# Designing an antibody Fv against a DUF6894 family protein

The binder covers a surface where an acidic loop runs beside a hydrophobic patch formed by a helix and neighboring strands. The target is a DUF6894 family protein from Mesorhizobium sp. ES1-1. All structures and outcomes here are a model's predictions, unverified by experiment.

Target sequence: MARYYFDYFDSEDVPIPDTDGADLPSFHAAKNEAVKALSGLAGDIRLNGRHRVLQFTIRDDGGRELCLVSLQLEVQPL

Starting design: VH: QVQLQESGPGLVKPSQTLSLTCTVSAYLNLIVYLWNWIRQHPGKGLEWIGYIRGSESTNYNPSLKSRVTISRDTSKNQFSLKLSSVTAADTAVYYCARFGLRYPMDSWGQGTTLTVSS VL: DIQMTQSPSSLSASVGDRVTITCRASQNIGSYLAWYQQKPGKVPKPLIYSASRLQSGVPSRFSGSGSGTDFTLTISSLQPEDVATYFCHQAYSTPWTFGAGTKLELK

This is the structural model for those sequences.
Amino acid sequence: MARYYFDYFDSEDVPIPDTDGADLPSFHAAKNEAVKALSGLAGDIRLNGRHRVLQFTIRDDGGRELCLVSLQLEVQPL
Amino acid sequence: QVQLQESGPGLVKPSQTLSLTCTVSAYLNLIVYLWNWIRQHPGKGLEWIGYIRGSESTNYNPSLKSRVTISRDTSKNQFSLKLSSVTAADTAVYYCARFGLRYPMDSWGQGTTLTVSS
Amino acid sequence: DIQMTQSPSSLSASVGDRVTITCRASQNIGSYLAWYQQKPGKVPKPLIYSASRLQSGVPSRFSGSGSGTDFTLTISSLQPEDVATYFCHQAYSTPWTFGAGTKLELK
């Protein structure tokens, strides 16, 4: 078990830090949680323009940023 | 859209344990959402009681921490509040609410009134 | 704990008036402040998040401003349906705290 923090970024909004974190059995579990959360949020995306990024930065208990998990939507005219 | 609904006894005697349940229309396992209990005393403002995450990590208001347990039942998409040793001061409308990533407290239940009376 | 001091506690205004409600945090909370509207017998309804961003479906006569410790909710032209209690909520750190509310009434 280790504590991981899931800082949220939305390209159309202010960032939301995770101040409390969550205890998870591994870093692999933390990555899976971030992917699951982004997948759940994708259904509510409304595009205001051509580009939207939803993202989690996963931090450990020492404040170290371990990875960045992103979901991007882009509409390109042809 | 997430829908939340509180259920519980309505009336509890002093010194007993209050037990409330919130049923949620969405998947509770998303760790990034916080599932909260909030209460509103008669004619007063709101007081945050605590939350539980999909990981079952909890966080409680220090003023209530010694009496509060929040738990979840993933098989029923429910989370619950137990508040022990109640007094008349615990009489309030109790809400469950989701703390969303984009919006704080973005979904609220309809509230359930609890009266503590002998 | 972050204390949220809201003023005034009550307010009477006429239809068409500009209404201003303030909220002060006991420490810097950046822009992590939300405003809620609660009509009698109803659940709180989100109005403003991130200090200044309108919730979907909220009329444009509502606006929020401020950052740090001092925040303002403004109704540019009061309508009869705006009679409610309004309160702020800091979303910066636990324990989350709310202002005591402002009861808005028509003259």
């Amino acid at each position: 078990m280790a504590r991981y923090y899931f800082d949220y970024f939305d390209s159309e909004d202010v960032p939301i830090p995770d101040t409390d974190g969550a205890d998870l059995p591994s870093f692999h579990a933390a990555k899976n949680e971030a992917v699951k959360a982004l997948s759940g949020l994708a259904g509510d995306i409304r595009l205001n323009g051509r580009h939207r990024v939803l993202q989690f930065t996963i931090r450990d208990d020492g404040g170290r940023e371990l990875c960045l998990v992103s979901l991007q939507l882009e509409v390109q005219p042809l | 859209q997430v829908q939340l609904q509180e259920s519980g006894p309505g009336l509890v005697k002093p010194s007993q344990t209050l037990s409330l349940t919130c049923t949620v229309s969405a998947y509770l396992n998303l760790i990034v959402y916080l599932w909260n209990w909030i209460r509103q005393h008669p004619g007063k403002g709101l007081e945050w009681i605590g939350y539980i995450r999909g990981s079952e990590s909890t966080n409680y208001n220090p003023s209530l921490k010694s009496r509060v347990t929040i738990s979840r039942d993933t098989s029923k998409n429910q989370f619950s509040l137990k508040l022990s040793s109640v007094t008349a001061a615990d009489t309030a409308v109790y809400y469950c609410a989701r703390f969303g990533l984009r919006y704080p407290m973005d979904s609220w239940g309809q509230g359930t009134t609890l009266t503590v009376s002998s | 704990d972050i204390q949220m001091t809201q003023s005034p506690s009550s307010l009477s205004a006429s239809v068409g008036d500009r209404v201003t409600i303030t909220c002060r945090a006991s420490q810097n909370i950046g822009s992590y402040l939300a405003w809620y509207q609660q009509k009698p017998g109803k659940v709180p309804k989100p109005l403003i998040y991130s200090a200044s961003r309108l919730q979907s479906g909220v009329p444009s006569r509502f606006s929020g401003s401020g950052s740090g410790t001092d925040f303002t909710l403004t109704i540019s032209s009061l309508q009869p349906e705006d009679v409610a209690t309004y309160f702020c909520h800091q979303a910066y750190s636990t324990p989350w705290t709310f202002g005591a509310g402002t009861k808005l009434e028509l003259k």

Numbering is sequential along each chain, not by an antibody scheme. Each round alters the parent, the best design so far, and is judged against it.

1. Is heavy-chain L101R likely to harm binding? Yes, it is likely harmful. The leucine, in CDR-H3, rests against target Y8 and F56, while the arginine variant cannot be placed reliably. A charge may be hard to accommodate beside these rings in this parent, which is kept.

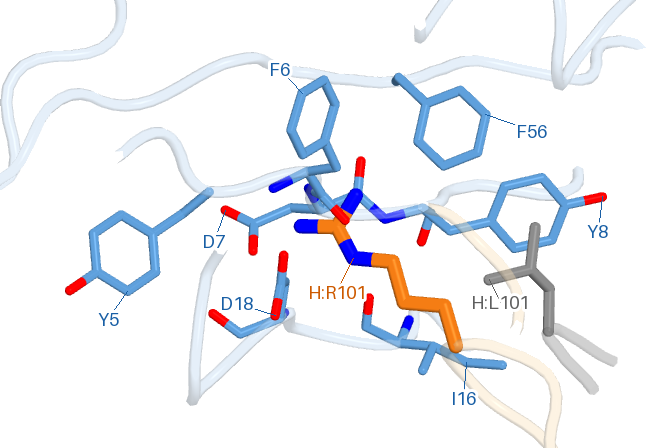
Heavy-chain L101R is overlaid on the parent's pose, with the old side chain gray, the new one orange and target residues, including Y8 and F56, blue. Dashes in these pictures mark polar contacts in a single prediction; the discussion ignores those that don't recur across predictions.

2. What happens to binding in the light-chain S50R variant? It likely goes down. The small CDR-L2 serine sits against target V14, and with arginine the binder's position becomes uncertain. The site may lack room for a long side chain, and serine stays.

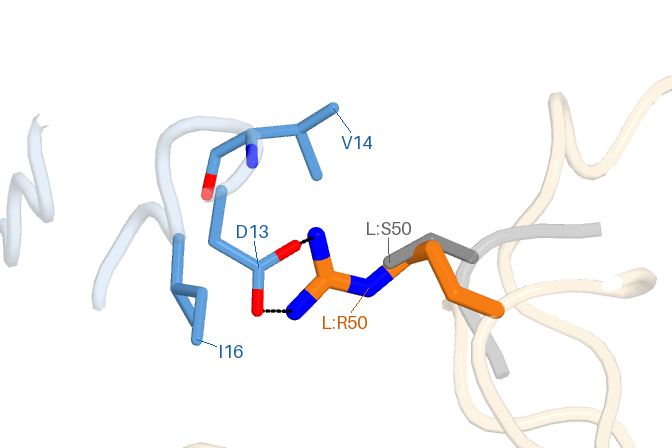
Light-chain S50R is shown with target D13, V14 and I16.

3. Is heavy-chain N29R an upgrade over the parent? No, it is a predicted downgrade and is dropped. This CDR-H1 asparagine hydrogen-bonds to target K36 through its backbone. Arginine could in principle do the same, and the variant gives no dependable structure to explain the loss.

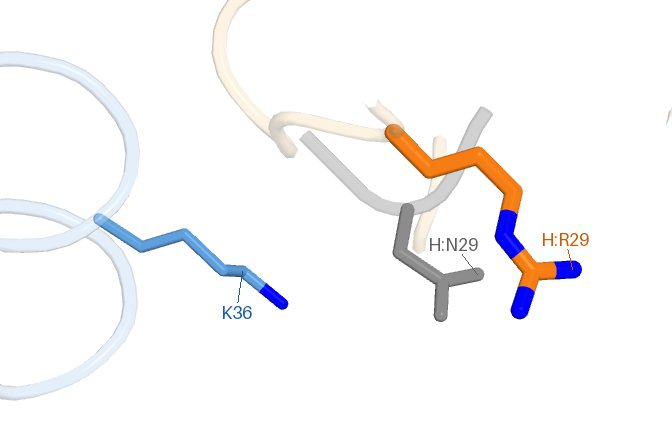
Heavy-chain N29R is overlaid on the parent's pose beside target K36.

4. Suppose heavy-chain L34R is introduced: what happens to binding? Predicted binding increases greatly. The CDR-H1 leucine has no consistent partner, whereas arginine forms salt bridges with D18 and D20 in the target's acidic loop. Heavy-chain R102 also gains contact with target D13, although light-chain Y32 and R53 lose hydrogen bonds to the target backbone. Pairing a positive charge with the carboxylates probably outweighs those losses. L34R is carried forward.

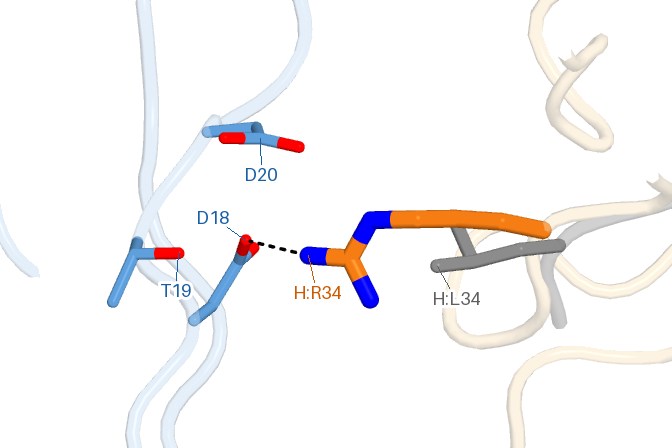
Heavy-chain L34R is shown with target D18, T19 and D20.

5. Is heavy-chain Y27H/L101F likely to harm binding? No, it is likely neutral. In CDR-H1, histidine loses the tyrosine's hydrogen bond to target D44. Phenylalanine keeps the leucine's contacts with target Y8 and L41 and adds F56, while heavy-chain R34 loses its salt bridge to target D20. Gains and losses may cancel, but neither substitution is tested alone. The parent stands.

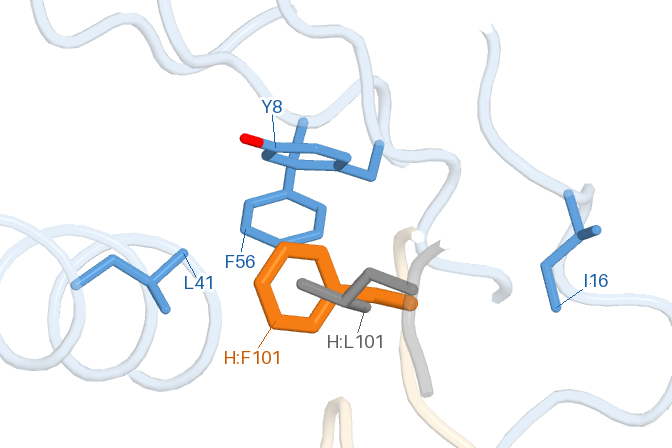
Heavy-chain L101F is shown with target Y8, L41 and F56.

6. What happens to binding in the heavy-chain R53L variant? It likely falls sharply. This CDR-H2 arginine forms a salt bridge with target D18, hydrogen-bonds to the backbone of target G21 and lies against target A22. Leucine's side chain can supply neither polar interaction, which may be why the model finds no convincing placement. Arginine stays.

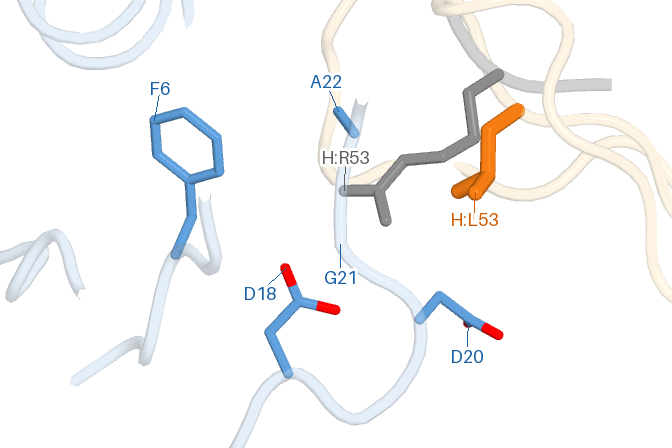
Heavy-chain R53L is shown with target D18, D20, G21 and A22.

7. Is heavy-chain L101R an upgrade over the current parent? Yes, it is a large predicted upgrade and is carried forward. Arginine touches target Y8 and L41 just as leucine does, and light-chain A91 gains a backbone hydrogen bond to target T19. These contacts hardly explain so large a gain. The parent differs from that of round 1 only by heavy-chain L34R, so anchoring the acidic loop may be what allows arginine here.

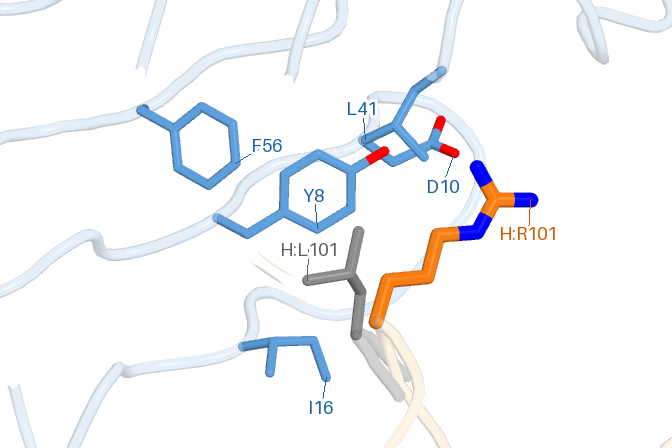
Heavy-chain L101R is shown with target Y8, D10 and L41.

8. If heavy-chain R101S is introduced, what happens to binding? It is expected to stay put. Serine keeps contact with target Y8 but not L41. Heavy-chain Y33 also leaves target L41, while heavy-chain V32 gains target A37. Neither arginine's charge nor its length seems essential here, though the parent retains it.

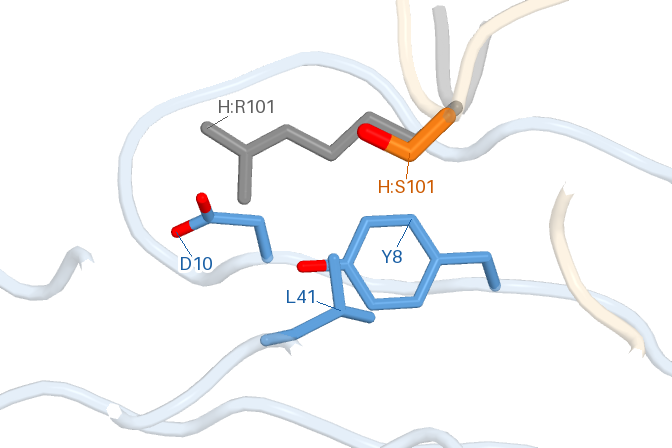
Heavy-chain R101S is shown with target Y8, D10 and L41.

9. Is heavy-chain V32S likely to harm binding? Yes, it is likely very harmful. The CDR-H1 valine nestles against target L41 and F56, whereas serine only grazes target A37 and F56. Heavy-chain L30 and Y33 also lose contact with target G40 and L41, respectively. A small polar group probably fills this hydrophobic patch poorly and loosens its neighbors. Valine stays.

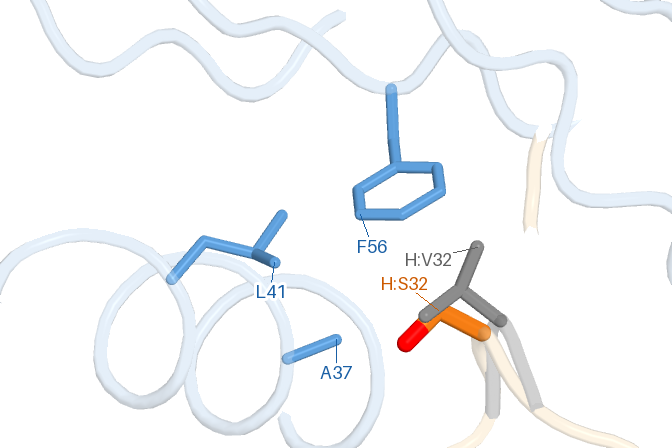
Heavy-chain V32S is shown with target A37, L41 and F56.

10. Is heavy-chain I31L an upgrade over the parent? No, it is a predicted downgrade. In CDR-H1, both side chains meet target F6 and E33, and leucine even adds target A37, so the contacts do not explain the drop. Isoleucine, which branches closer to the backbone, may simply fit better, and it is kept.

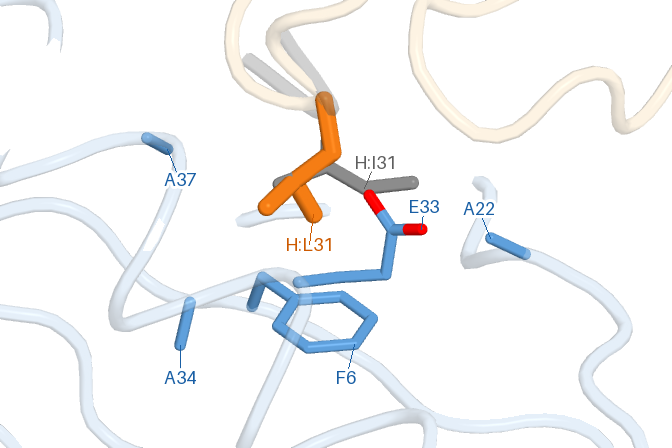
Heavy-chain I31L is shown with target F6, E33 and A37.

11. Suppose heavy-chain R102W is introduced: what happens to binding? Predicted binding decreases. The CDR-H3 arginine lies against target D13 and I16, forming a salt bridge with the aspartate. Tryptophan still touches target D13 but cannot pair with its charge, and light-chain Y32 and A91 lose their hold on target T19. Charge appears more useful here than aromatic bulk, and arginine remains.

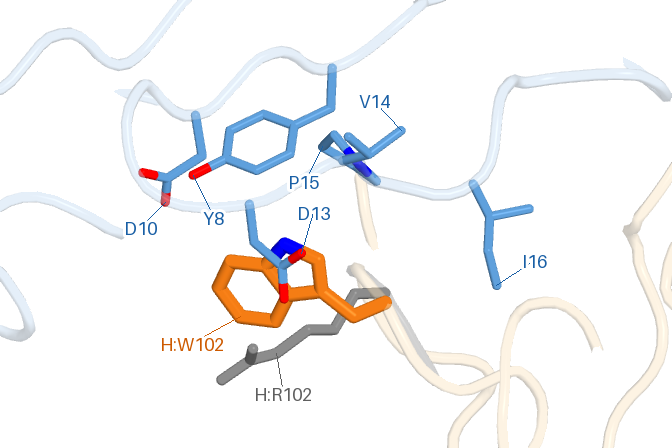
Heavy-chain R102W is shown with target D13, V14 and I16.

12. Is heavy-chain R101L/light-chain R53Y likely to harm binding? Yes, it is likely harmful. Leucine keeps target Y8 and L41 and adds F56, while the CDR-L2 tyrosine meets target V14 as arginine does. Heavy-chain Y27 and I31 gain contacts, but backbone hydrogen bonds vanish from heavy-chain N29 to target K36 and from light-chain A91 to target T19. Undoing round 7 plausibly contributes, though the tyrosine's share is unknown. Neither substitution is kept.

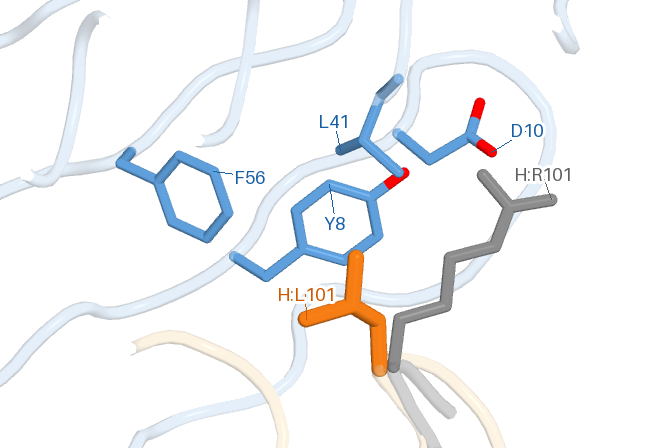
Heavy-chain R101L is shown with target Y8, L41 and F56.

13. What happens to binding in the heavy-chain S55M variant? It likely goes down. The CDR-H2 serine only brushes target L24 and E33, while methionine settles against both and reaches target P25. However, light-chain Y32 and A91 lose their contacts with target T19. The added bulk may shift the binder away from that part of the loop. Serine stays.

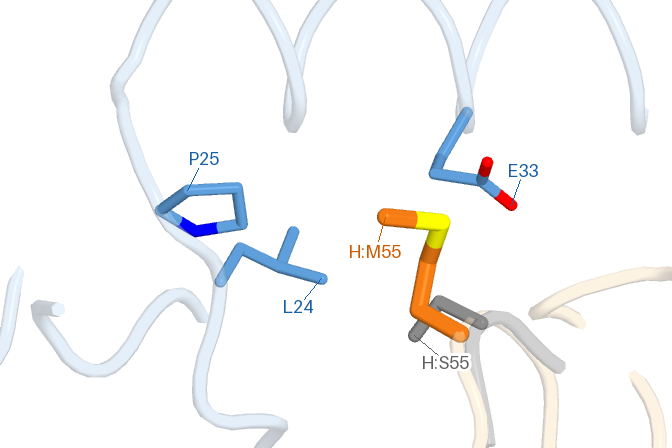
Heavy-chain S55M is shown with target L24, P25 and E33.

14. Is heavy-chain P104I/light-chain A91S an upgrade over the parent? Yes, it is a predicted upgrade, and both substitutions are carried forward. Neither proline nor isoleucine at this CDR-H3 position steadily touches the target, and the CDR-L3 serine keeps alanine's backbone hydrogen bond to target T19. Elsewhere, heavy-chain Y103 gains contact with target I16, and heavy-chain Y103 and S57 gain hydrogen bonds to the target backbone at T19 and D23, respectively. Light-chain Y92 loses its backbone bond to target T19. The benefit seems indirect, perhaps through loop shape, and cannot be assigned to either substitution.

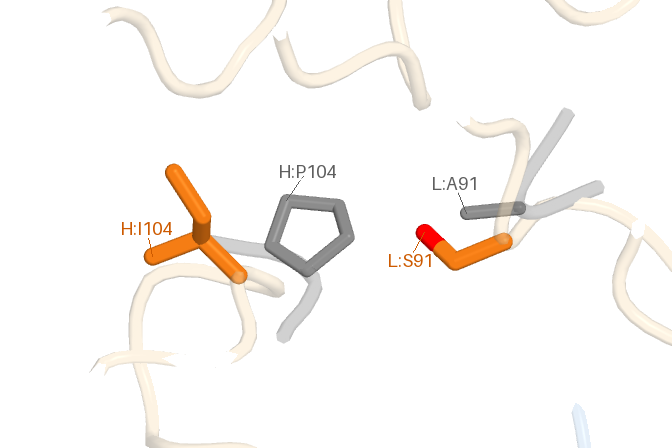
Light-chain A91S and heavy-chain P104I are shown in close-up.

15. If heavy-chain I31Y is introduced, is it likely to harm binding? Yes, it is likely very harmful. Isoleucine fits against target F6 and E33, while the tyrosine variant yields no trustworthy arrangement. Together with round 10, this suggests a site sensitive to shape, with little room for a large ring. Isoleucine stays.

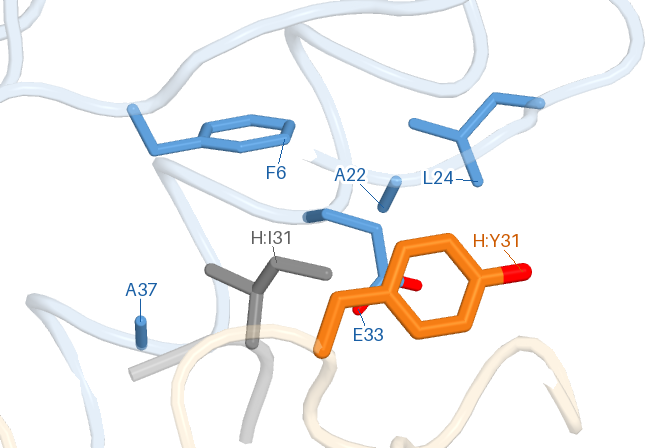
Heavy-chain I31Y is shown with target F6, L24 and E33.

16. Suppose heavy-chain R34G is introduced: what happens to binding? Predicted binding decreases steeply. Glycine gives up the salt bridges to target D18 and D20 and finds no lasting contact. Salt bridges from heavy-chain R53 to target D20 and from light-chain R53 to target D13 also disappear. New hydrogen bonds from heavy-chain N59 to target D20 and from light-chain Y92 to target T19 apparently cannot replace the charge pairing. The parent stands.

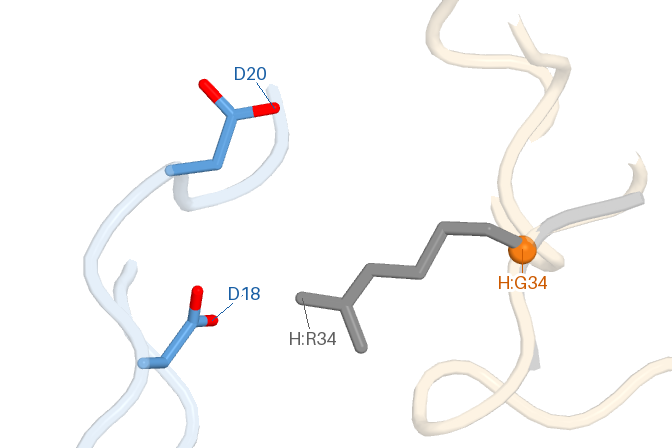
Heavy-chain R34G is shown with target D18 and D20.

The best design carries heavy-chain L34R/L101R/P104I and light-chain A91S. It has a confidently modelled interface and is predicted to bind far better than the starting design.

Final design: VH: QVQLQESGPGLVKPSQTLSLTCTVSAYLNLIVYRWNWIRQHPGKGLEWIGYIRGSESTNYNPSLKSRVTISRDTSKNQFSLKLSSVTAADTAVYYCARFGRRYIMDSWGQGTTLTVSS VL: DIQMTQSPSSLSASVGDRVTITCRASQNIGSYLAWYQQKPGKVPKPLIYSASRLQSGVPSRFSGSGSGTDFTLTISSLQPEDVATYFCHQSYSTPWTFGAGTKLELK

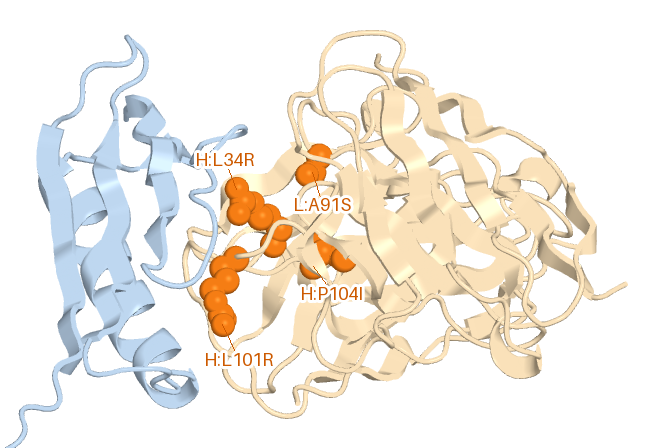
The whole final complex shows the target in pale blue and the binder in pale orange, with side chains that differ from the start as orange spheres.

Against this target, the predictions favor positive charge aimed at the acidic loop: arginines at heavy-chain 34 and 53 for target D18 and D20, and at heavy-chain 102 for target D13. On the hydrophobic patch they favor compact, branched side chains, with heavy-chain I31 against target F6 and heavy-chain V32 against target F56. Once heavy-chain R34 is present, heavy-chain 101 does about equally well with arginine or serine. Heavy-chain I104 and light-chain S91 are favored when introduced together.

The predictions argue against removing the charge-paired arginines, reshaping heavy-chain I31 or making heavy-chain V32 polar. They also discourage extra bulk at heavy-chain 55 and, at least in the starting design, arginine at heavy-chain 29 or light-chain 50.